# A nanobody against Natroniella MutT

A phenylalanine on a β-strand stood out at this site on the 8-oxo-dGTP diphosphatase MutT from Natroniella, offering a hydrophobic foothold on a surface rich in glutamates. All structures and binding effects described here were inferred by computation, not observed in experiments.

Target sequence: MIDVVAAVMVNEARQVFIAQRNKPQELAGMWEFPGGKIEEGESPKESLIREIKEELGVEIKITRFITESIYQYNFSKVRIFAYLAELSSGEIEVKEHNAASWVDLAELNNYQFVPADVEIVDQIKEELN

Starting nanobody: QVQLVESGGGLAKPGGSLRLSCVATGTISNIIMMGWYRQAPGKDRELVAEIYFNGAKDYADSVKGRFTISRDDAKNAVYLQMSDLKSEDTAVYYCNIVVVKKTSGGSKTRSYWGQGTRVTVSS

The two are predicted to dock like this:
Amino acid sequence: MIDVVAAVMVNEARQVFIAQRNKPQELAGMWEFPGGKIEEGESPKESLIREIKEELGVEIKITRFITESIYQYNFSKVRIFAYLAELSSGEIEVKEHNAASWVDLAELNNYQFVPADVEIVDQIKEELN
Amino acid sequence: QVQLVESGGGLAKPGGSLRLSCVATGTISNIIMMGWYRQAPGKDRELVAEIYFNGAKDYADSVKGRFTISRDDAKNAVYLQMSDLKSEDTAVYYCNIVVVKKTSGGSKTRSYWGQGTRVTVSS
């Protein structure tokens, strides 16, 4: 089982940041919350700050834990720890993802999320409305 | 029904030591994080230390090198060893445990808090 962190970044307009997976990754074309694997010896918060800096080139402030999502894919079993976060400095640079967008909560249903992130979508719609 | 029972607070002199304990009663599983917060008179509650499911720990800068957080998963307990105590460590200390419970409608996060244990550091 692979331990992963994900950031639900919220802006001043109460929109959430989502990103589209790119080739050659598994599930290319599907949408996700940015994040990555927790490395040996990292706390979840340390891991998330590092991953967001690497992927988006920005600093974030983590505000709270949202939920855990466990999903069994054919290629791996993942456990995602999702955190609510805010952009603290920098301008987002989409380095690896195919596309990215700030979207309203009501618009989330228009995007095909990777299965592991569906529970995160459901949770934030309950908590942020 | 989960309750957190805190103990170990009291009076210490500067440079002294105290060990705080927090034990969860009832059925509890899938602990994501356990931690200690404190609130001094006239101040906001602040983080002191956290310990995560993977054993990683975070400390407030003001306590690094002096305080150590640990856990006993068999007892659902979290501990705070406080050493080299200072007057600014005077506060009510609160235990926090965060869990995820599986339900028929998905996962739900639960946050449990203790009633607090007072620590006073004075000459």
């Amino acid at each position: 089982m692979i331990d992963v962190v994900a950031a639900v970044m919220v802006n001043e307009a109460r929109q959430v940041f989502i990103a589209q997976r790119n080739k050659p990754q598994e599930l290319a074309g599907m949408w996700e919350f940015p994040g990555g694997k927790i490395e040996e010896g990292e706390s979840p918060k340390e891991s998330l700050i590092r991953e967001i800096k690497e992927e988006l080139g920005v600093e974030i402030k983590i505000t709270r834990f949202i939920t855990e999502s466990i999903y069994q894919y054919n290629f791996s079993k993942v456990r995602i720890f999702a955190y609510l976060a805010e952009l603290s400095s920098g301008e987002i640079e989409v380095k690896e993802h195919n596309a990215a967008s700030w979207v309203d909560l009501a618009e989330l249903n228009n995007y095909q999320f990777v299965p592991a992130d569906v529970e995160i979508v459901d949770q934030i719609k309950e908590e942020l409305n | 029904q989960v309750q957190l029972v805190e103990s170990g607070g009291g009076l210490a002199k500067p440079g002294g030591s105290l060990r705080l304990s927090c034990v969860a009663t009832g059925t509890i599983s899938n602990i994501i994080m356990m931690g200690w917060y404190r609130q001094a008179p006239g101040k906001d509650r602040e983080l002191v230390a956290e310990i995560y499911f993977n054993g990683a720990k975070d400390y407030a800068d003001s306590v690094k090198g002096r305080f150590t957080i640990s856990r006993d998963d068999a007892k659902n307990a979290v501990y705070l060893q406080m050493s080299d105590l200072k007057s600014e460590d005077t506060a009510v200390y609160y235990c926090n445990i965060v869990v995820v419970k599986k339900t028929s409608g998905g996962s739900k996060t639960r946050s449990y808090w203790g009633q607090g244990t007072r620590v006073t550091v004075s000459s």

Numbering runs sequentially along each chain and follows no antibody scheme. The target's phenylalanine, Phe65, met the binder's Ile32, Val100 and Thr109, while CDR2 reached the target's Glu42 to Glu46. Each step was compared with the incumbent, the best design up to that point.

## Step 1: alanine in place of Ser107

The binder's Ser107, in CDR3, hydrogen-bonded to the target's Glu119 through both side chain and backbone. With alanine there, binding was predicted to be poorer. No reliable complex emerged, and the hydroxyl may have mattered while this loop had few other polar anchors.

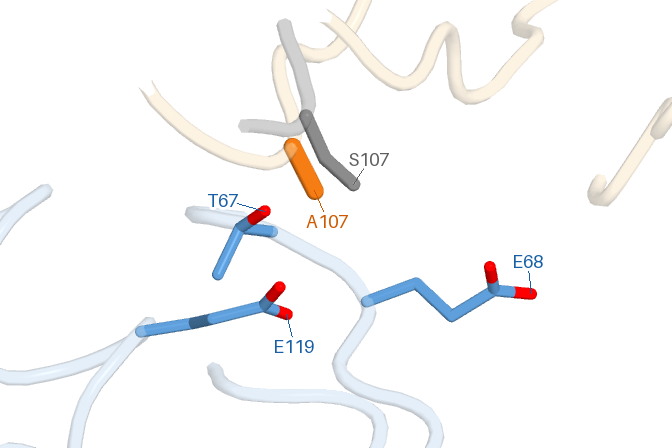
Alanine in place of Ser107 near the target's Glu68 and Glu119, with the old side chain gray, the new one orange and target residues blue. Each close-up shows one of several predicted models, with close polar atoms joined by dashes; the discussion ignores those that don't recur across predictions.

## Step 2: proline in place of Asn30

Asn30, in CDR1, formed a hydrogen bond with the target's Glu68. Introducing proline lowered predicted binding, leaving the binder's placement uncertain. Proline cannot donate a hydrogen bond and also restricts the backbone, and either could have been responsible.

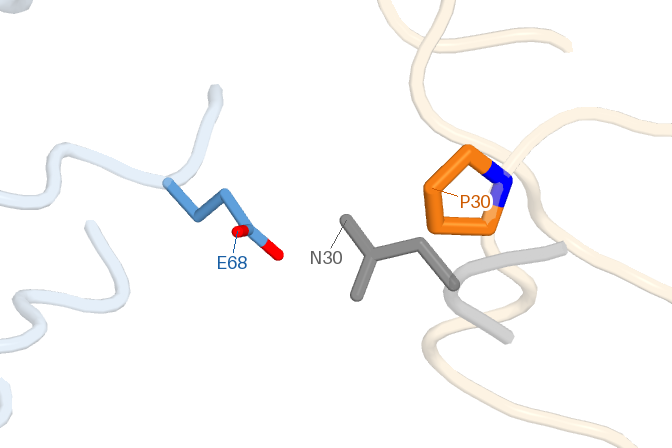
Proline in place of Asn30, beside the target's Glu68.

## Step 3: lysine in place of Ile32

Ile32, also in CDR1, rested against the target's Phe65 and Phe81. Applied to the incumbent, lysine disfavored binding in the model. No convincing arrangement was found, probably because a flexible, charged chain could not reproduce isoleucine's fit against the rings.

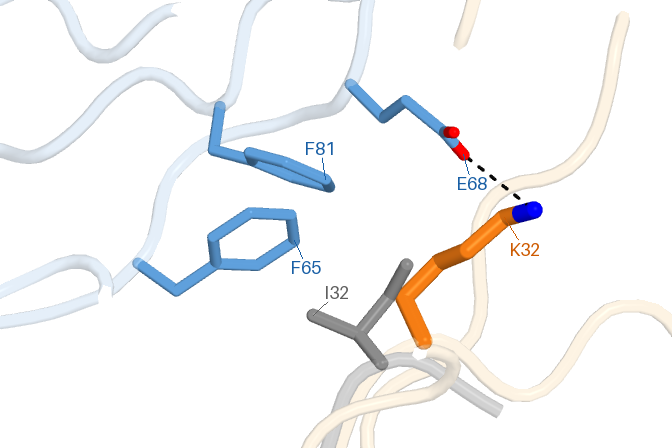
Lysine in place of Ile32, with the target's Phe65, Glu68 and Phe81.

## Step 4: lysine in place of Asp58

Asp58, in CDR2, lay near the target's Glu46, a pairing of like charges. Compared with the incumbent, the binder carrying lysine showed a predicted loss of affinity, and its position on the target became uncertain. The contacts did not explain this, although the target's nearby Lys45 may have made a positive charge unwelcome.

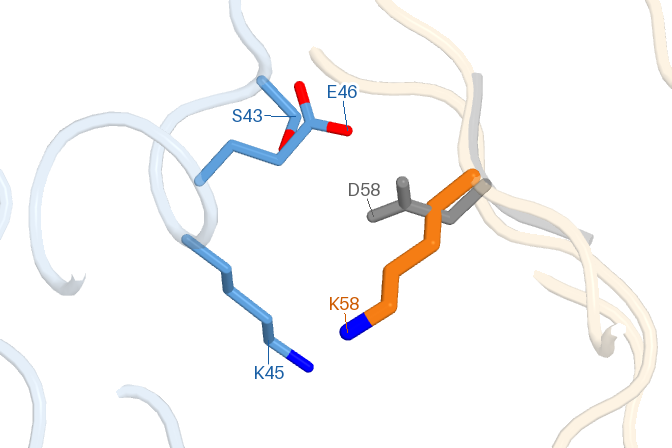
Lysine in place of Asp58, near the target's Ser43, Lys45 and Glu46.

## Step 5: arginine in place of Gly106

Gly106, in CDR3, only grazed the target's Glu119. Introduced into this binder, arginine was a predicted improvement and was carried forward. It formed a salt bridge with Glu126 on an acidic target helix. That pairing may have helped, but so may the removal of a very flexible glycine from the loop.

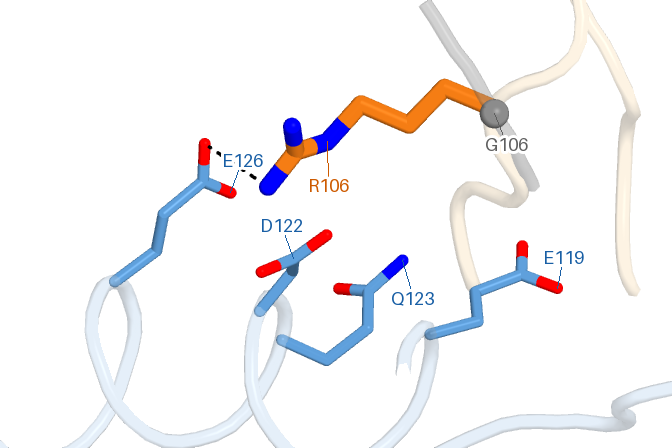
Arginine in place of Gly106, with the target's Glu119, Asp122, Gln123 and Glu126.

## Step 6: tyrosine in place of Phe53

In the incumbent, Phe53 of CDR2 lay against the target's Pro44 and Phe81. With tyrosine, binding was expected to be comparable, so phenylalanine stayed. The new residue kept Phe81 and hydrogen-bonded to the target's Asp3 but left Pro44, apparently an even trade.

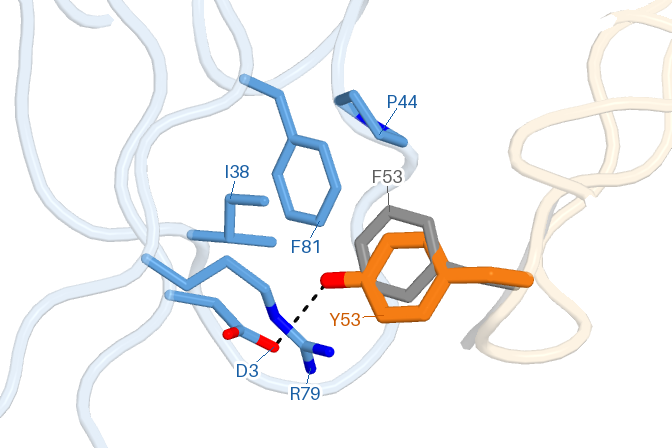
Tyrosine in place of Phe53, among the target's Asp3, Pro44 and Phe81.

## Step 7: phenylalanine in place of Tyr52

Tyr52, in CDR2, covered the target's Ser43 and Pro44. Introducing phenylalanine raised predicted binding, and the substitution was kept. The ring retained those contacts and added the target's Lys45, against which the binder's Glu50 now also rested. Shedding the hydroxyl probably let the ring settle more snugly at the start of this helix.

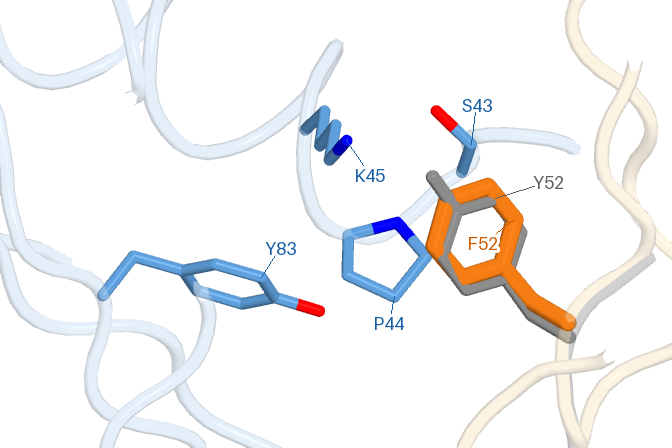
Phenylalanine in place of Tyr52, with the target's Ser43, Pro44, Lys45 and Tyr83.

## Step 8: glutamate in place of Met33

Met33, in CDR1, had no consistent contact with the target. Applied to the incumbent, glutamate favored computed binding and was retained. It hydrogen-bonded to the target's Tyr83. A carboxylate is a good acceptor for a tyrosine hydroxyl, which plausibly gave an idle position a useful role.

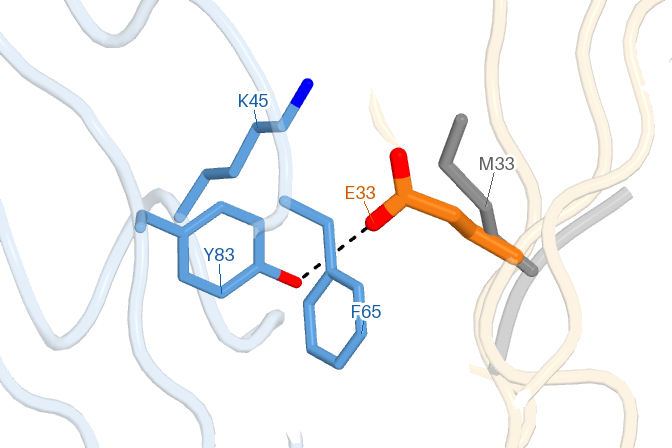
Glutamate in place of Met33, near the target's Lys45, Phe65 and Tyr83.

## Step 9: valine in place of Phe52 and leucine in place of Arg106

The binder's Phe52 covered the target's Ser43, Pro44 and Lys45, while Arg106 paired with Glu126. The binder carrying both substitutions showed a large predicted loss of affinity, and both were discarded. No dependable complex was obtained. Valine has far less reach than phenylalanine and leucine cannot form a salt bridge, but this step alone could not apportion the loss.

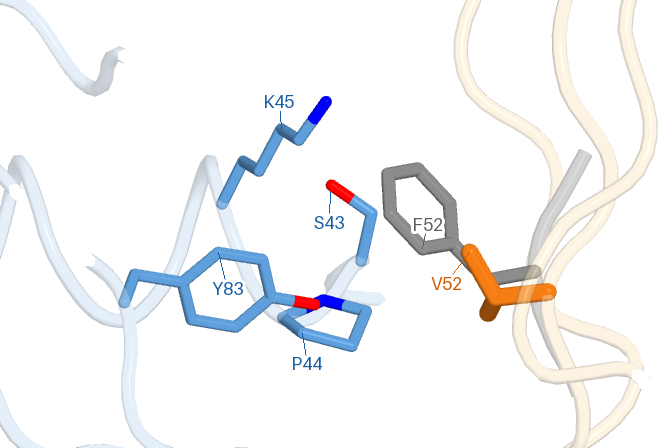
Valine in place of Phe52, with the target's Ser43, Pro44, Lys45 and Tyr83.

## Step 10: alanine in place of Ser107, alongside Arg106

By now Ser107 hydrogen-bonded to the target's Glu119, Gln123 and the backbone of Glu68. Introduced into this binder, alanine was predicted to be neutral and was not adopted. It only brushed those residues and Thr67, while the binder's Lys108 gained a salt bridge with the target's Glu126. That bridge, or the substitutions kept since step 1, may have made the serine dispensable.

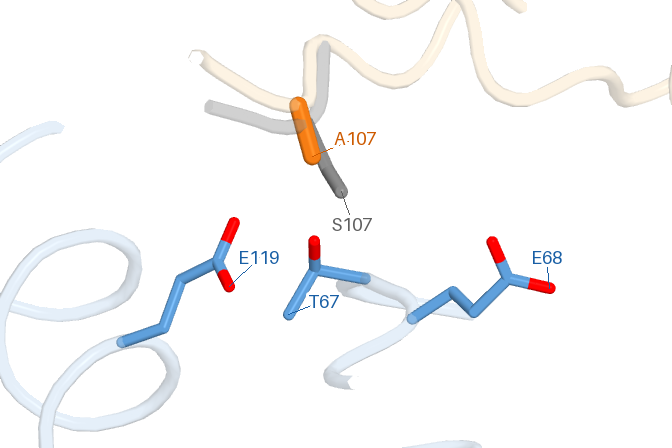
Alanine in place of Ser107, with the target's Thr67, Glu68 and Glu119.

## Step 11: threonine in place of Lys101

Lys101, in CDR3, made no lasting contact with the target. With threonine, binding was predicted to be comparable, and the incumbent stood. Threonine found no partner either, suggesting that this side chain lay outside the working interface.

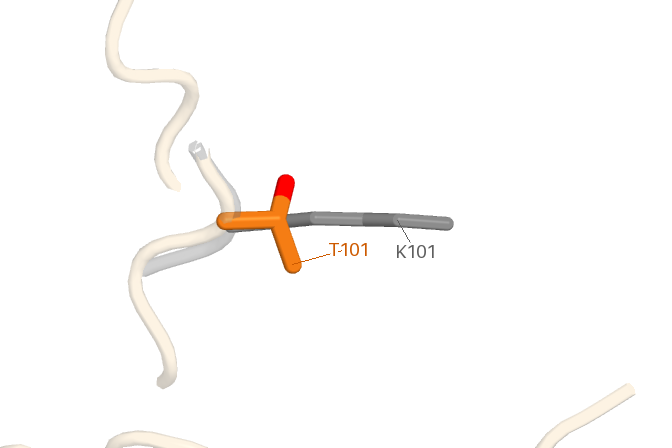
Threonine in place of Lys101, with no target residue close enough to be drawn.

## Step 12: leucine in place of Ile32

The binder's Ile32 still sat against the target's Phe65 and Phe81. Introducing leucine sharply lowered predicted binding, and no credible placement remained. Leucine matches isoleucine in size and hydrophobicity but branches one carbon farther out. Together with the lysine result, this suggested a need for isoleucine's particular shape, either against the rings or to support CDR1.

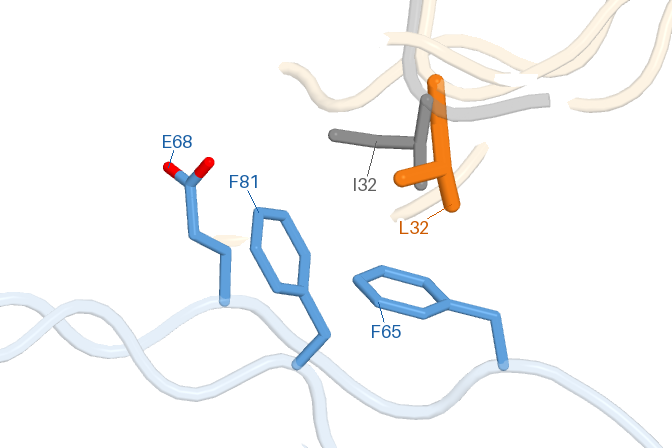
Leucine in place of Ile32, with the target's Phe65, Glu68 and Phe81.

## Step 13: phenylalanine in place of Thr109

Thr109, in CDR3, touched the target's Phe65 and hydrogen-bonded to the backbone of Ile66. Applied to the incumbent, phenylalanine strongly disfavored modelled binding. It kept the Phe65 contact but lost the hydrogen bond. This strand edge seemed to suit a compact residue that could satisfy the backbone while touching the ring.

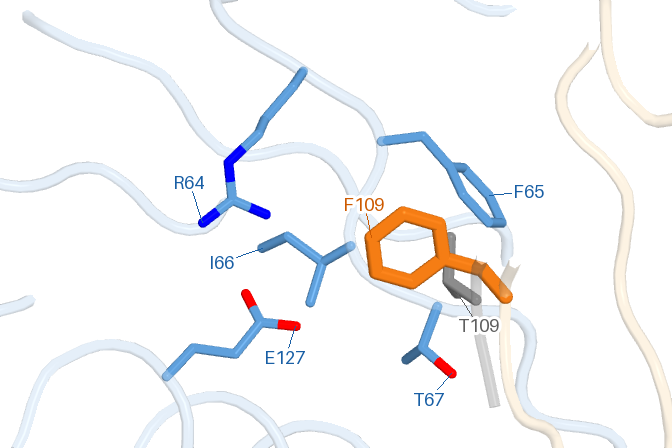
Phenylalanine in place of Thr109, beside the target's Phe65, Ile66 and Thr67.

## Step 14: aspartate in place of Ser107

The binder's Ser107 retained its hydrogen bonds to the target's Glu68, Glu119 and Gln123. The binder carrying aspartate showed essentially no change in predicted affinity, so serine stayed. Aspartate kept a backbone bond to Gln123 but brought a like charge near Glu68. That this cost so little again suggested that the serine hydroxyl was no longer essential.

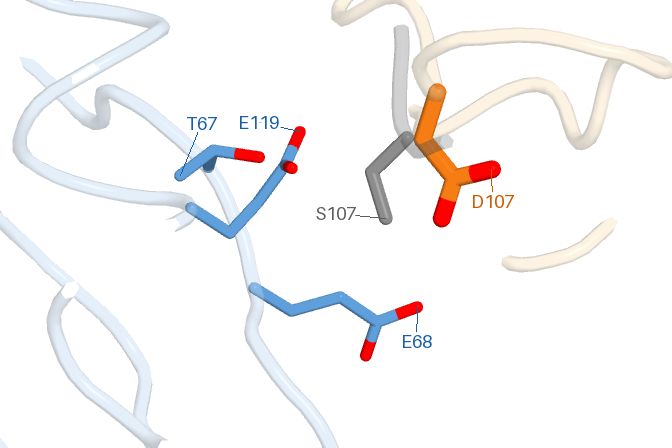
Aspartate in place of Ser107, near the target's Thr67, Glu68 and Glu119.

## Step 15: leucine in place of Arg106

The binder's Arg106 formed the salt bridge with the target's Glu126. Introduced alone, leucine was neutral for predicted binding and was not kept. It made only glancing contact with the target's Glu119. The bridge therefore looked optional, and the gain in step 5 may have owed more to replacing glycine. The loss in step 9 now pointed to Val52, although that substitution was never tried alone.

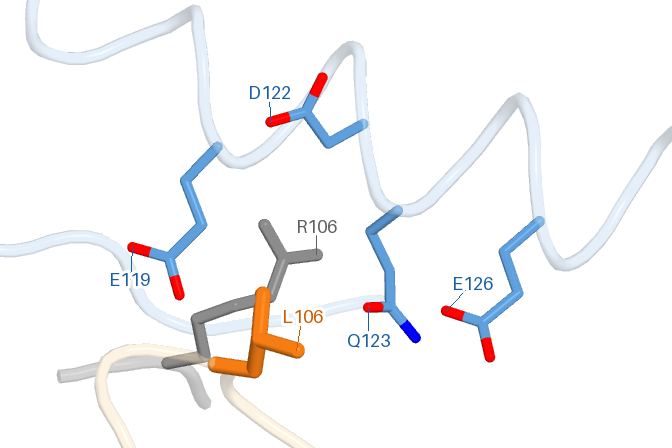
Leucine in place of Arg106, with the target's Glu119, Asp122, Gln123 and Glu126.

## Step 16: arginine in place of Lys102 and alanine in place of Ser107

Lys102, in CDR3, lightly touched the target's Glu68 and Ile70, while Ser107 bonded to Glu68, Glu119 and Gln123. With both substitutions, binding was predicted to be better, and both were carried forward. Arg102 formed salt bridges with Glu68 and Glu119 and a hydrogen bond to the Glu68 backbone, while Ala107 kept a backbone bond to Glu119.

Alanine alone had been neutral on the same incumbent, so arginine was the likely source of the gain. Its broad guanidinium group can donate hydrogen bonds over a wider span than lysine's amine, which would suit a gap between carboxylates.

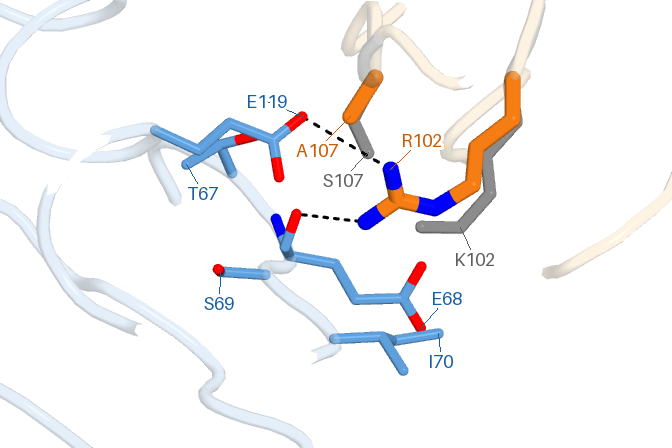
Arginine in place of Lys102 and alanine in place of Ser107, with the target's Glu68, Ile70 and Glu119.

## Step 17: tryptophan in place of Glu33 and arginine in place of Phe53

The binder's Glu33 bonded to the target's Tyr83, and Phe53 lay against Pro44 and Phe81. Introducing the pair greatly lowered predicted binding, and neither was kept. The complex could not be modelled reliably. Tryptophan replaced an acceptor with bulk, and arginine put charge on a hydrophobic patch, so either or both could have been responsible.

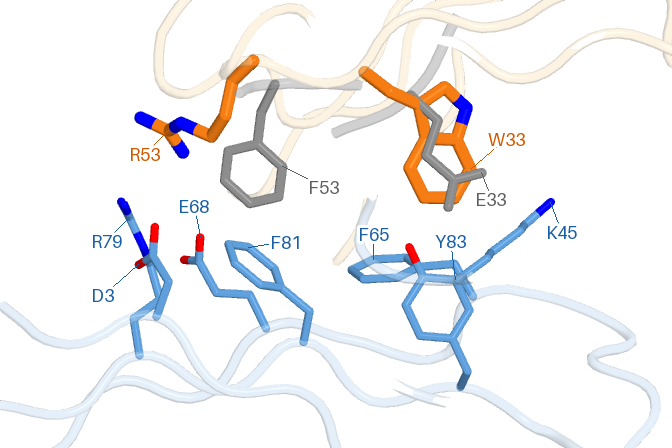
Tryptophan in place of Glu33 and arginine in place of Phe53, with target residues including Asp3, Phe81 and Tyr83.

## Step 18: tryptophan in place of Phe52

The binder's Phe52 lay over the target's Ser43, Pro44 and Lys45. Applied to the incumbent, tryptophan strongly disfavored predicted binding and was dropped. It kept those contacts and even added a hydrogen bond to the target's Tyr83, so the contacts did not explain the loss. The larger ring may have strained the fit.

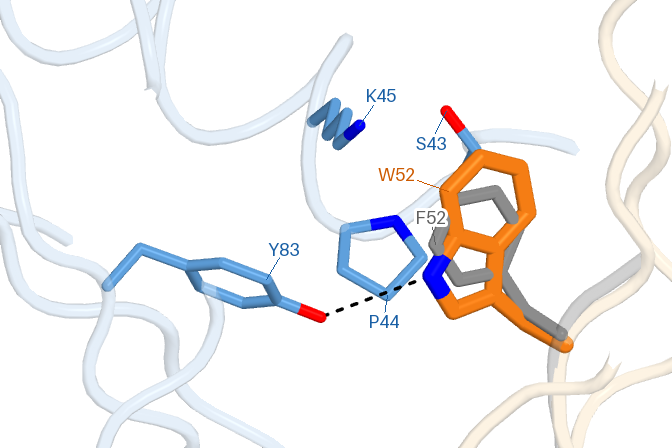
Tryptophan in place of Phe52, with the target's Ser43, Pro44, Lys45 and Tyr83.

## The best design and what the target wants

The best design came from step 16 and differed from the start by Glu33, Phe52, Arg102, Arg106 and Ala107. It was predicted to bind far better, with a confidently modelled interface.

Final nanobody: QVQLVESGGGLAKPGGSLRLSCVATGTISNIIEMGWYRQAPGKDRELVAEIFFNGAKDYADSVKGRFTISRDDAKNAVYLQMSDLKSEDTAVYYCNIVVVKRTSGRAKTRSYWGQGTRVTVSS

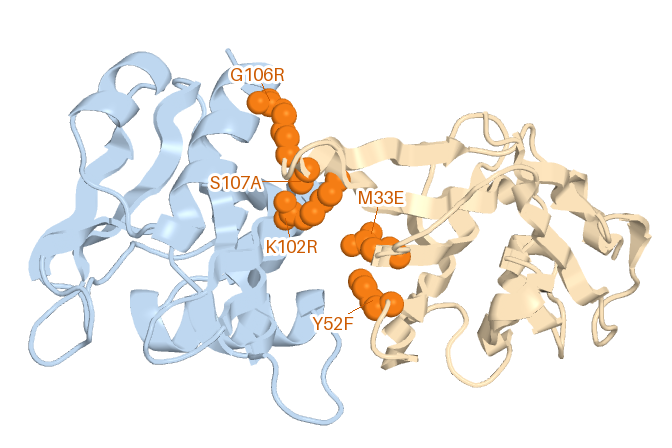
The whole final complex, with the target pale blue, the binder pale orange and side chains that differ from the start as orange spheres.

The predictions favored a closely fitted hydrophobic center. Around the target's Phe65 and Phe81, that meant the binder's Ile32, with Val98 and Val100 alongside, and Thr109 bonding to the target's Ile66 backbone. Against the target's Ser43 to Lys45, phenylalanine was the preferred residue at binder position 52, while position 53 accepted phenylalanine or tyrosine.

Around that center, they favored well-placed polar partners: Asn30 for the target's Glu68, Glu33 for its Tyr83, and Arg102 spanning its Glu68 and Glu119. Position 106 did better with a side chain than with glycine, though it needed no charge. Position 101 tolerated threonine, and 107 accepted alanine or aspartate only in the improved background where they were tried, alanine having hurt the starting design.

The predictions argued against proline at 30, lysine or leucine at 32, lysine at 58, and added bulk at 52 or 109. Valine at 52 and the pairing of Trp33 with Arg53 were also suspect. On this target, neither an extra contact nor the removal of a like-charge pair was enough to promise a predicted gain.